# Substitutions in a minibinder against a PRC-barrel protein

The target is a PRC-barrel domain-containing protein from Streptomycetaceae.

Target sequence: MMLLTQALGRRVVAVDDASTLGTVSGFVVRPDGPQLAALRLRRPGGRSSVLSWARVRTVGADAVMVLSPEAAGKTSGDAVEEAGGPGLSRHAVRHGEVLGKRVLTDLGEDVGEVTDAEFDPGSGALLSVLVAGRTLDADTMTGLGSYALVVRAGAGQPPGSGGDPPDADGG

Starting binder sequence: SEAHRRQERADRRVMRRILRRMLRFLANDDNIALAIEILKEMRRALREMDKRKPHYRPRSRRELERYLKLVEELLKYFEAQQ

Folding the sequences together gives this model.
Amino acid sequence: MMLLTQALGRRVVAVDDASTLGTVSGFVVRPDGPQLAALRLRRPGGRSSVLSWARVRTVGADAVMVLSPEAAGKTSGDAVEEAGGPGLSRHAVRHGEVLGKRVLTDLGEDVGEVTDAEFDPGSGALLSVLVAGRTLDADTMTGLGSYALVVRAGAGQPPGSGGDPPDADGG
Amino acid sequence: SEAHRRQERADRRVMRRILRRMLRFLANDDNIALAIEILKEMRRALREMDKRKPHYRPRSRRELERYLKLVEELLKYFEAQQ
Repeated sequence: MMLLTQALGRRVVAVDDASTLGTVSGFVVRPDGPQLAALRLRRPGGRSSVLSWARVRTVGADAVMVLSPEAAGKTSGDAVEEAGGPGLSRHAVRHGEVLGKRVLTDLGEDVGEVTDAEFDPGSGALLSVLVAGRTLDADTMTGLGSYALVVRAGAGQPPGSGGDPPDADGG
Repeated sequence: SEAHRRQERADRRVMRRILRRMLRFLANDDNIALAIEILKEMRRALREMDKRKPHYRPRSRRELERYLKLVEELLKYFEAQQ
């Protein structure tokens, strides 16, 4: 398994002409997770584009391999609609970034920010997210939007330690 | 009193409904102007409950305070997006 921060900065290379398209600069997770939908690329000149996960052939130790340069879509103005993945909306790509995302529980408790996540480089499946020094199973994610990632309360905690204690009368 | 306990239980049901709506906006913010208007209504409802807070048990009081903080943060966030 691989961490997202380990994949940052890797070259993205097209197999058919050996060209370097850019470097990995970010990760988009599907709003209905826990699956990578796309990678963000930083291209020469500081422009960015989006690479649909469906176009990734291999995530190797040194490079991310795609078949051809067309896999990276359009480069102008962070346009993301052209990423080519099914069910991938402009909003989801813009706001599906997971690194640095604020994390709330489904009880509205602030947990912290995503510092990393563990993924399968073969399938793109997320396995866990790292928040405030904890590892939360990715299946605890219940929503992802522009403001926050929402997780189930008590995720990553031993039984009986989550939330506020109950009142004596059971409230 | 018994009347205060009945009111508290009703308020908790409304609070949880408000929380679920707020969390839905976090995961699907396609119409920012509509979200702001709905969040303002939620804030108004939570502020009415805040007037009754002295009669709540501590757990309900803490929940209300958390939801008030969240709705204010969401309004600040979405208003900055306009």

All structures and binding outcomes described here are computational predictions, and none has been measured.

## Helix 1 and the target surface around Tyr147

Trial 1 introduces L26S, R57K and Y77F. Predicted binding is improved, and this variant becomes the working design. The binder shifts, and position 26 in helix 1 trades a backbone hydrogen bond with target Gly145 for backbone bonds with Tyr147 and Ala148. A smaller side chain may let the main chains approach. Binder Phe77 loses the tyrosine's hydrogen bonds to target Ser146 but keeps its packing, while Lys57 makes no lasting contact.

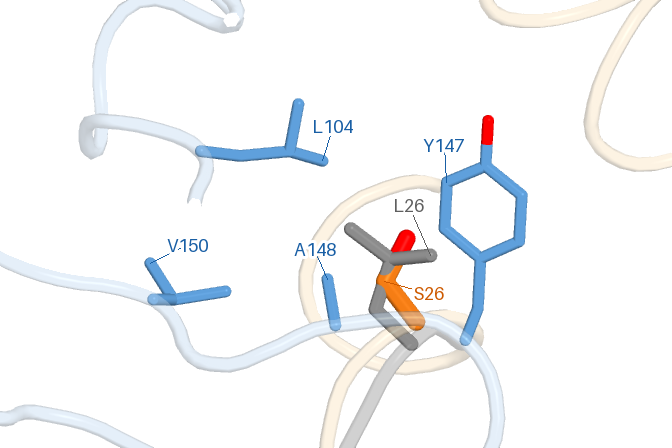
L26S, with the old side chain in gray, the new one in orange, and target Leu104, Tyr147, Ala148 and Val150 in blue. The close-ups each come from a single predicted structure, whose polar contacts are dashed; the description keeps to bonds found in a majority of the models.

Trial 2, with R12K, A27R and E73M, gives a poorer predicted binder. Binder Ala27 rests against target Gly143 and Leu144, whereas arginine exchanges Leu144 for Gly145 and may be too polar for this uncharged patch. Binder Lys12 and Met73 only graze the target.

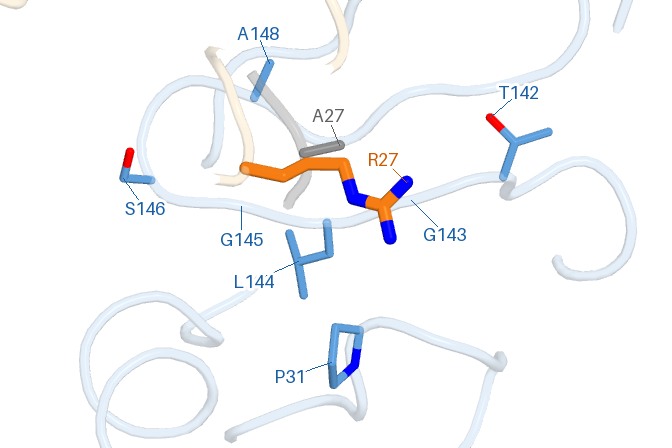
A27R beside target Gly143, Leu144 and Gly145.

In trial 3, L19Y, L23R and A27G greatly reduce predicted binding. In the working design, binder Leu19 meets target Leu107, and Leu23 lies against target Leu104, Asp106 and Val150. The variant cannot be placed reliably. Added bulk and charge on this largely nonpolar face are plausible causes, as is a helix-weakening glycine.

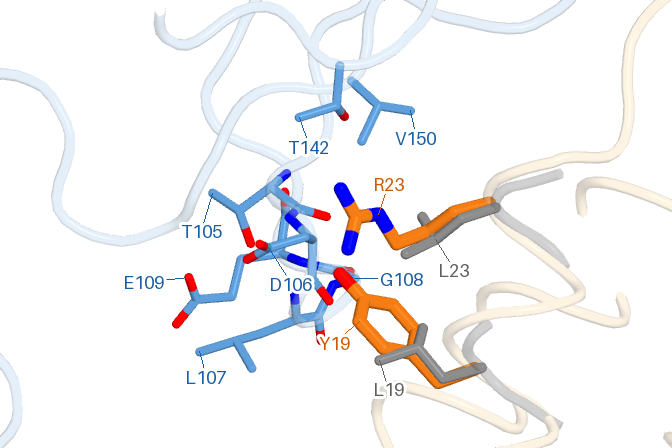
L23R and L19Y laid onto the earlier design's pose, near target Asp106, Leu107 and Val150.

Trial 4 combines S26A and L64V, is superior by the score, and becomes the working design. Binder Ala26 keeps the serine's backbone bonds to target Tyr147 and Ala148, and position 64 stays outside the interface. The contacts do not explain the gain, although alanine's preference for helices could contribute.

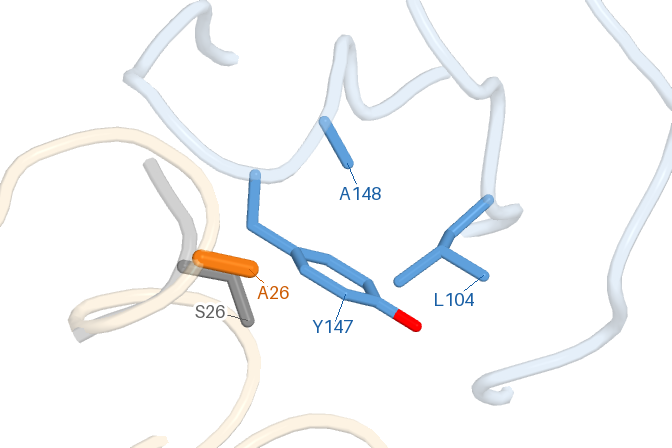
S26A beside target Leu104, Tyr147 and Ala148.

With A26L, A27R and K57T in trial 5, predicted binding is reduced. Binder Leu26 reaches target Val150 but forfeits the backbone bonds, suggesting that extra packing is a poor substitute for them. Binder Arg27 hydrogen-bonds to target Thr142 while leaving Leu144 and Val150, so it may share responsibility.

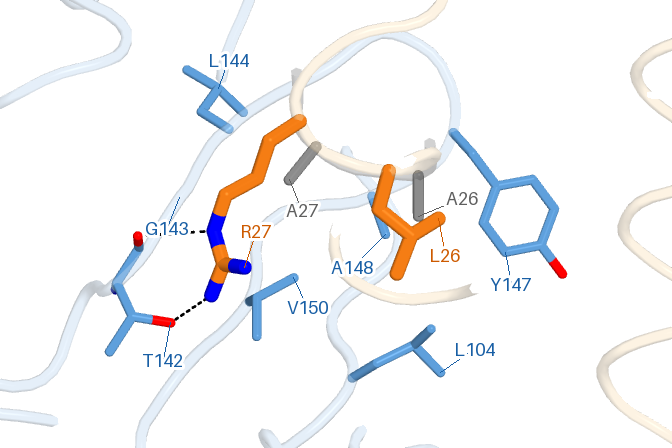
A26L and A27R with target Thr142, Leu144, Tyr147 and Val150.

## The loop after helix 1 and the neighboring helical faces

Trial 6 makes A27I, D29T and P58Y and is far inferior by the score. The binder moves, leaving its Ile27 on target Val150, away from Gly143 and Leu144. Binder Leu19 loses target Leu107, and Ala26 loses its backbone bond to target Tyr147. Binder Thr29 only brushes target His91, and Tyr58 finds no steady partner. The shift cannot be assigned to one substitution.

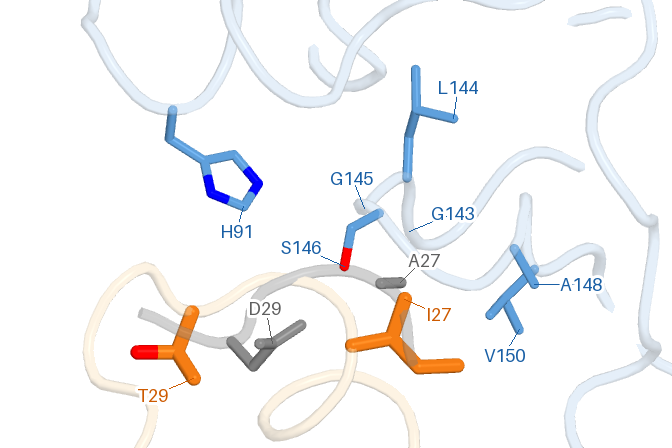
A27I and D29T with target His91, Gly143, Leu144, Ser146 and Val150.

D29Y and L74Y, in trial 7, yield a much poorer predicted binder with no dependable placement. Beforehand, binder Asp29 lightly touches target His91 and Ser146, and Leu74 in binder helix 3 sits against target Tyr147. Either site may lack room for an aromatic ring.

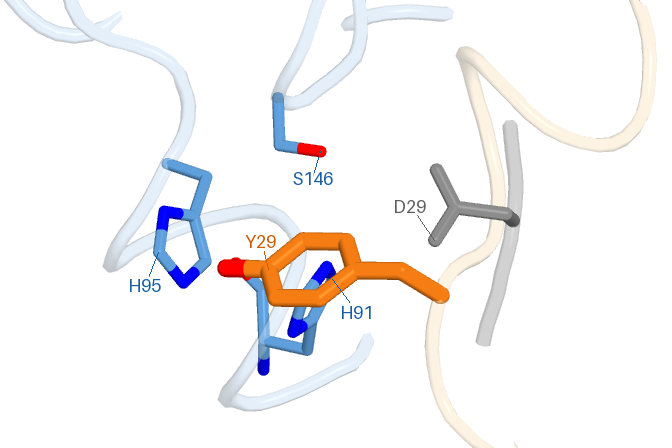
D29Y laid onto the earlier design's pose, near target His91, His95 and Ser146.

Trial 8 carries D30K, R66Y and E73V, and predicted binding is sharply reduced. Binder Arg66 hydrogen-bonds to the backbone of target Leu107 and lies along Gly108 and Glu109. Tyrosine bonds to Gly108 instead and removes a positive charge that probably suits this acidic neighborhood. Binder Val73 also lacks the glutamate's bond to target Tyr147, and position 30 loses a faint contact with target His91.

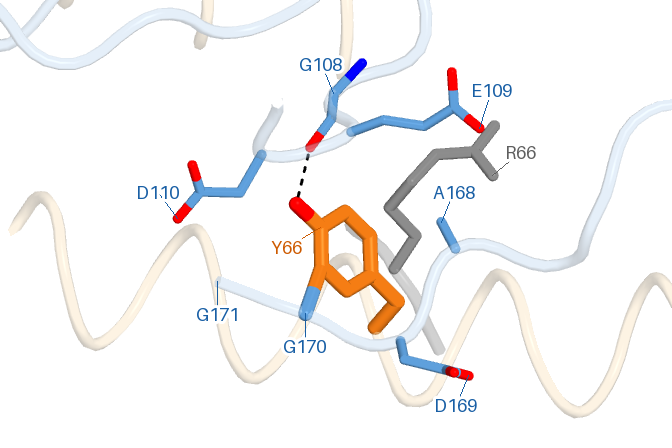
R66Y with target Gly108, Glu109 and Ala168.

The L19F and L74I variant of trial 9 is far inferior by the score, and its position on the target is uncertain. The original binder leucines contact target Leu107 and Tyr147, respectively. Since both replacements remain hydrophobic, shape appears to matter at one or both sites.

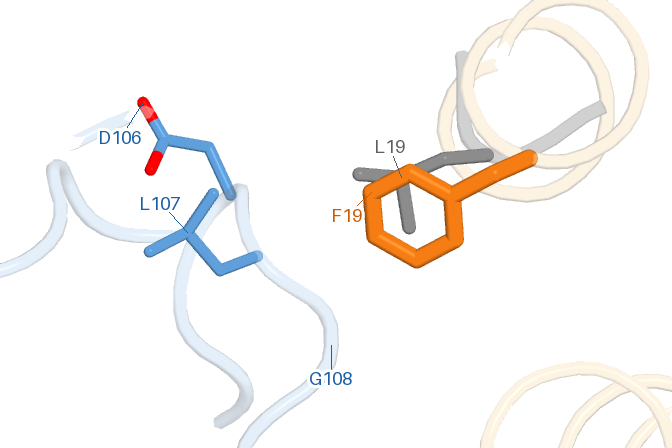
L19F near target Asp106, Leu107 and Gly108.

Trial 10 introduces N28S, K57V and E63V, leaving predicted binding essentially unchanged, and the working design is retained. Binder position 28 skims the target before and after, while neither valine engages it. These positions seem tolerant, even though binder Leu23 loses touch with target Leu104.

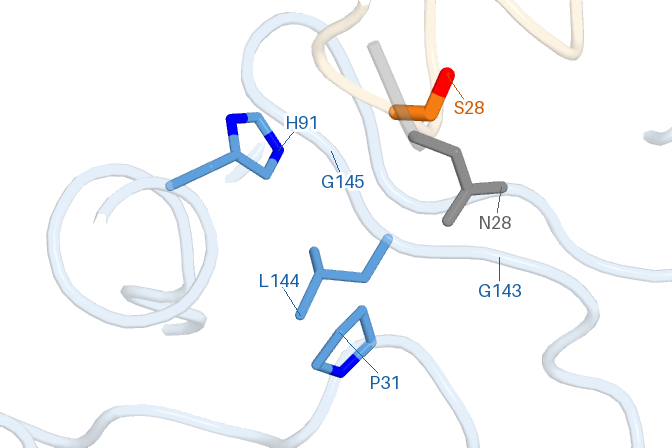
N28S near target His91, Leu144 and Gly145.

In trial 11, L23K, D29H and F77L produce a much poorer predicted binder, and no reliable complex emerges. As in trial 3, a charged residue replaces binder Leu23, whose target neighbors include nonpolar Leu104 and Val150. Removing binder Asp29, or the ring that Phe77 sets against target Tyr147, could also contribute.

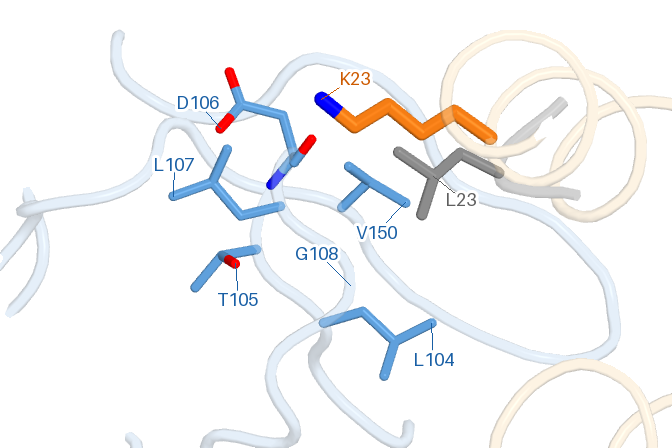
L23K laid onto the earlier design's pose, near target Leu104, Asp106 and Val150.

## The target segment from Gly143 to Ala148

Trial 12 combines R5M, A26G and D29N, and predicted binding is greatly reduced. Binder Gly26 bonds to the backbone of target Ser146 in place of Tyr147 and Ala148, and binder Ala27 leaves target Gly143 and Leu144. Neither Met5 nor Asn29 holds a contact with the target. Glycine may loosen the end of the helix, but its effect is not separated from that of losing Asp29.

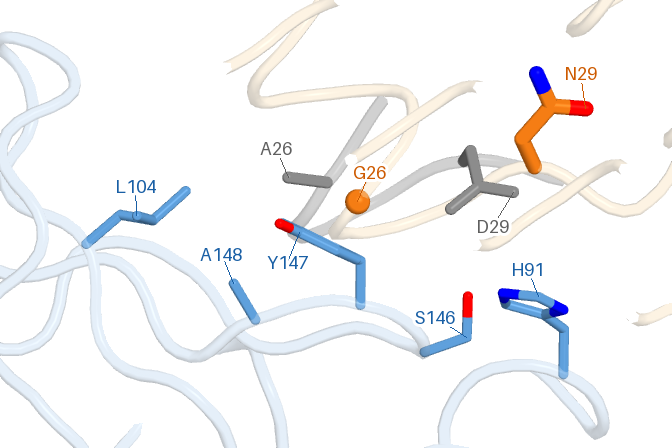
A26G and D29N with target His91, Ser146, Tyr147 and Ala148.

A26E and E63I make trial 13 far inferior by the score. The binder shifts, its Glu26 lacks the alanine's backbone bonds, and its Ala27 again leaves target Gly143 and Leu144. New contacts, including a salt bridge from binder Asp29 to target Arg94, do not compensate. Position 63 makes no steady contact and tolerates valine in trial 10, so the longer, charged side chain at 26 is the likelier cause.

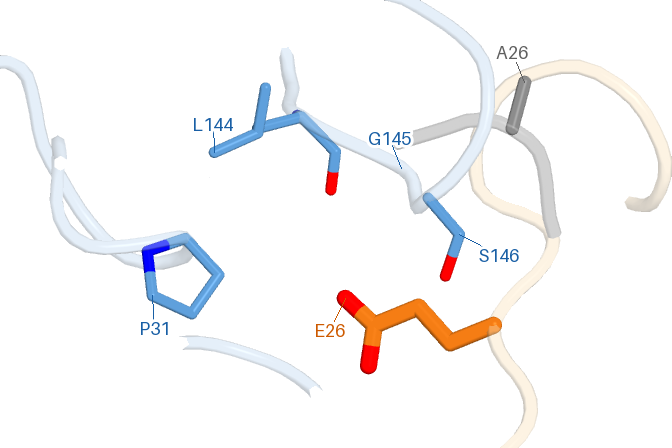
A26E, with the old binder laid onto the new pose, near target Pro31, Leu144, Gly145 and Ser146.

Trial 14, with R5H, A27I and K57S, gives a better predicted binder that becomes the working design. Binder Ile27 keeps target Gly143 and Leu144 and exchanges Val150 for Gly145, while His5 and Ser57 stay clear of the target. A larger nonpolar group may cover this glycine-rich surface better, though its effect is not isolated. Elsewhere, binder Arg12 gains a salt bridge to target Asp167, and Arg59 bonds to the backbone of target Pro165. The loss in trial 6 therefore probably depends on the substitutions accompanying A27I there.

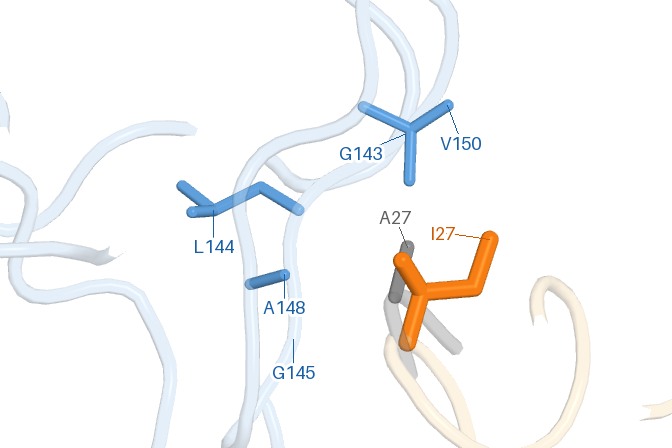
A27I with target Gly143, Leu144, Gly145 and Val150.

## The interface edges along helices 1 and 3

Trial 15 makes E48K, E73R and F77Y. Predicted binding is about the same, and none is carried forward. Binder position 73 swaps a hydrogen bond with target Tyr147 for a salt bridge with Asp110, Tyr77 adds a bond to the backbone of target Ser146, and Lys48 is outside the interface. The new polar contacts may do little more than replace interactions with water.

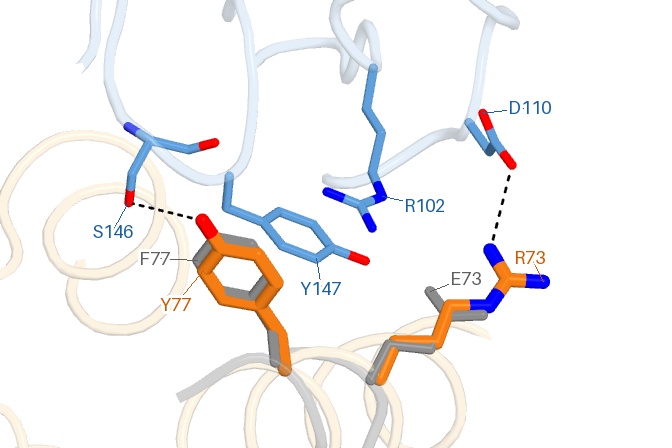
F77Y and E73R with target Arg102, Asp110, Ser146 and Tyr147.

In trial 16, R12K, K53S and F77Y are roughly neutral by the score and are not retained. Binder Tyr77 again bonds to target Ser146, Lys12 loses the bridge to target Asp167, and Glu73 turns from target Tyr147 to Arg102. Position 53 has no steady contact. Either aromatic residue seems adequate at 77, which points toward L26S as the likelier source of the gain in trial 1.

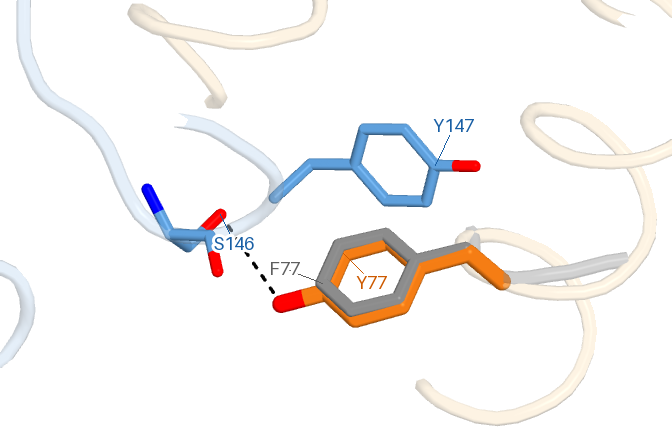
F77Y beside target Ser146 and Tyr147.

Pairing R12K with I27R in trial 17 reduces predicted binding. Binder Lys12 preserves the bridge to target Asp167, but Arg27 gives up target Leu144 and Gly145, touching Gly143 and Val150. Because R12K is tolerated in trial 16, the arginine is the probable cause. Every Arg27 variant loses the Leu144 contact.

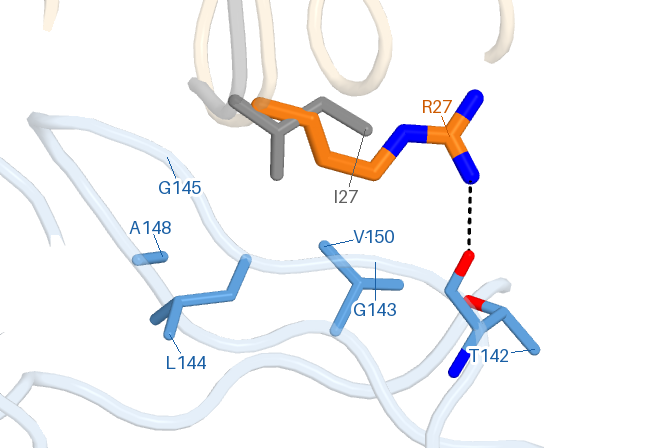
I27R with target Gly143, Leu144, Gly145 and Val150.

Trial 18 carries R12K, D50N and E73M, with predicted binding effectively unchanged, so the working design stands. Binder Lys12 only grazes target Asp167, Met73 lacks the hydrogen bond to target Tyr147, and Asn50 is away from the interface. Both polar contacts appear dispensable, which further implicates A27R in trial 2.

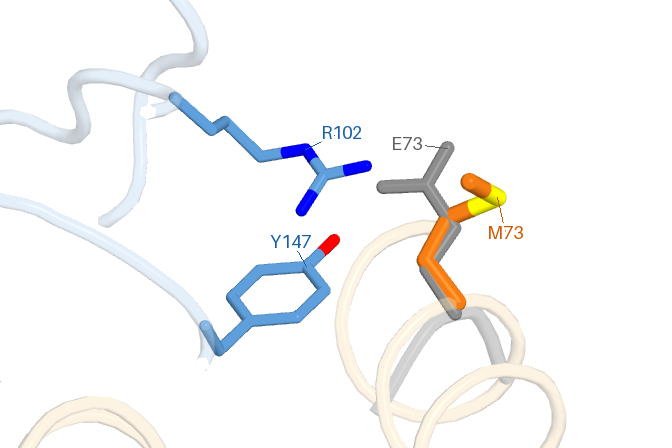
E73M near target Arg102 and Tyr147.

## The interface as a whole

The best design is that of trial 14. It differs from the start by R5H, L26A, A27I, R57S and Y77F, and is a far better predicted binder with a confidently modelled interface.

Final binder sequence: SEAHHRQERADRRVMRRILRRMLRFAINDDNIALAIEILKEMRRALREMDKRKPHYSPRSRREVERYLKLVEELLKFFEAQQ

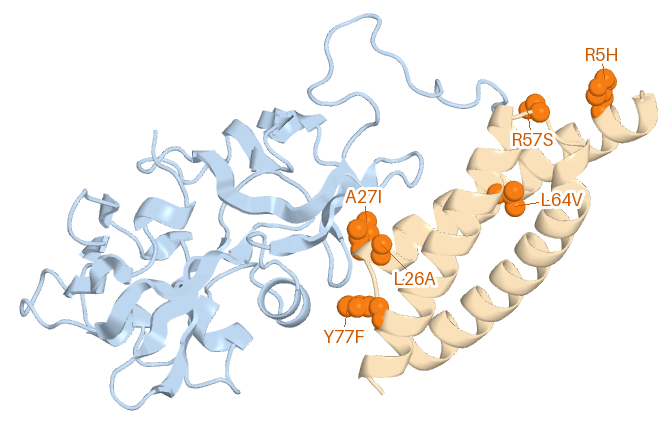
The final complex, with the target in pale blue, the binder in pale orange, and side chains that differ from the start as orange spheres.

The predictions favor alanine at binder position 26, where the backbone bonds to target Tyr147 and Ala148, and a nonpolar residue such as isoleucine at 27, over target Gly143 to Gly145. They also favor keeping binder Leu19 and Leu23 against target Leu107 and Asp106, with Leu74 and an aromatic residue at 77 against target Tyr147. Binder Asp29, which bonds to target Ser146, and Arg66, which bonds to the backbone of target Leu107, seem worth preserving. Positions 12, 57 and 73 appear more permissive.

The predictions disfavor glycine, leucine or glutamate at 26, arginine at 27, positive charge at 23 and aromatic rings at 19. Because substitutions always occur in combination here, each of these preferences remains an inference.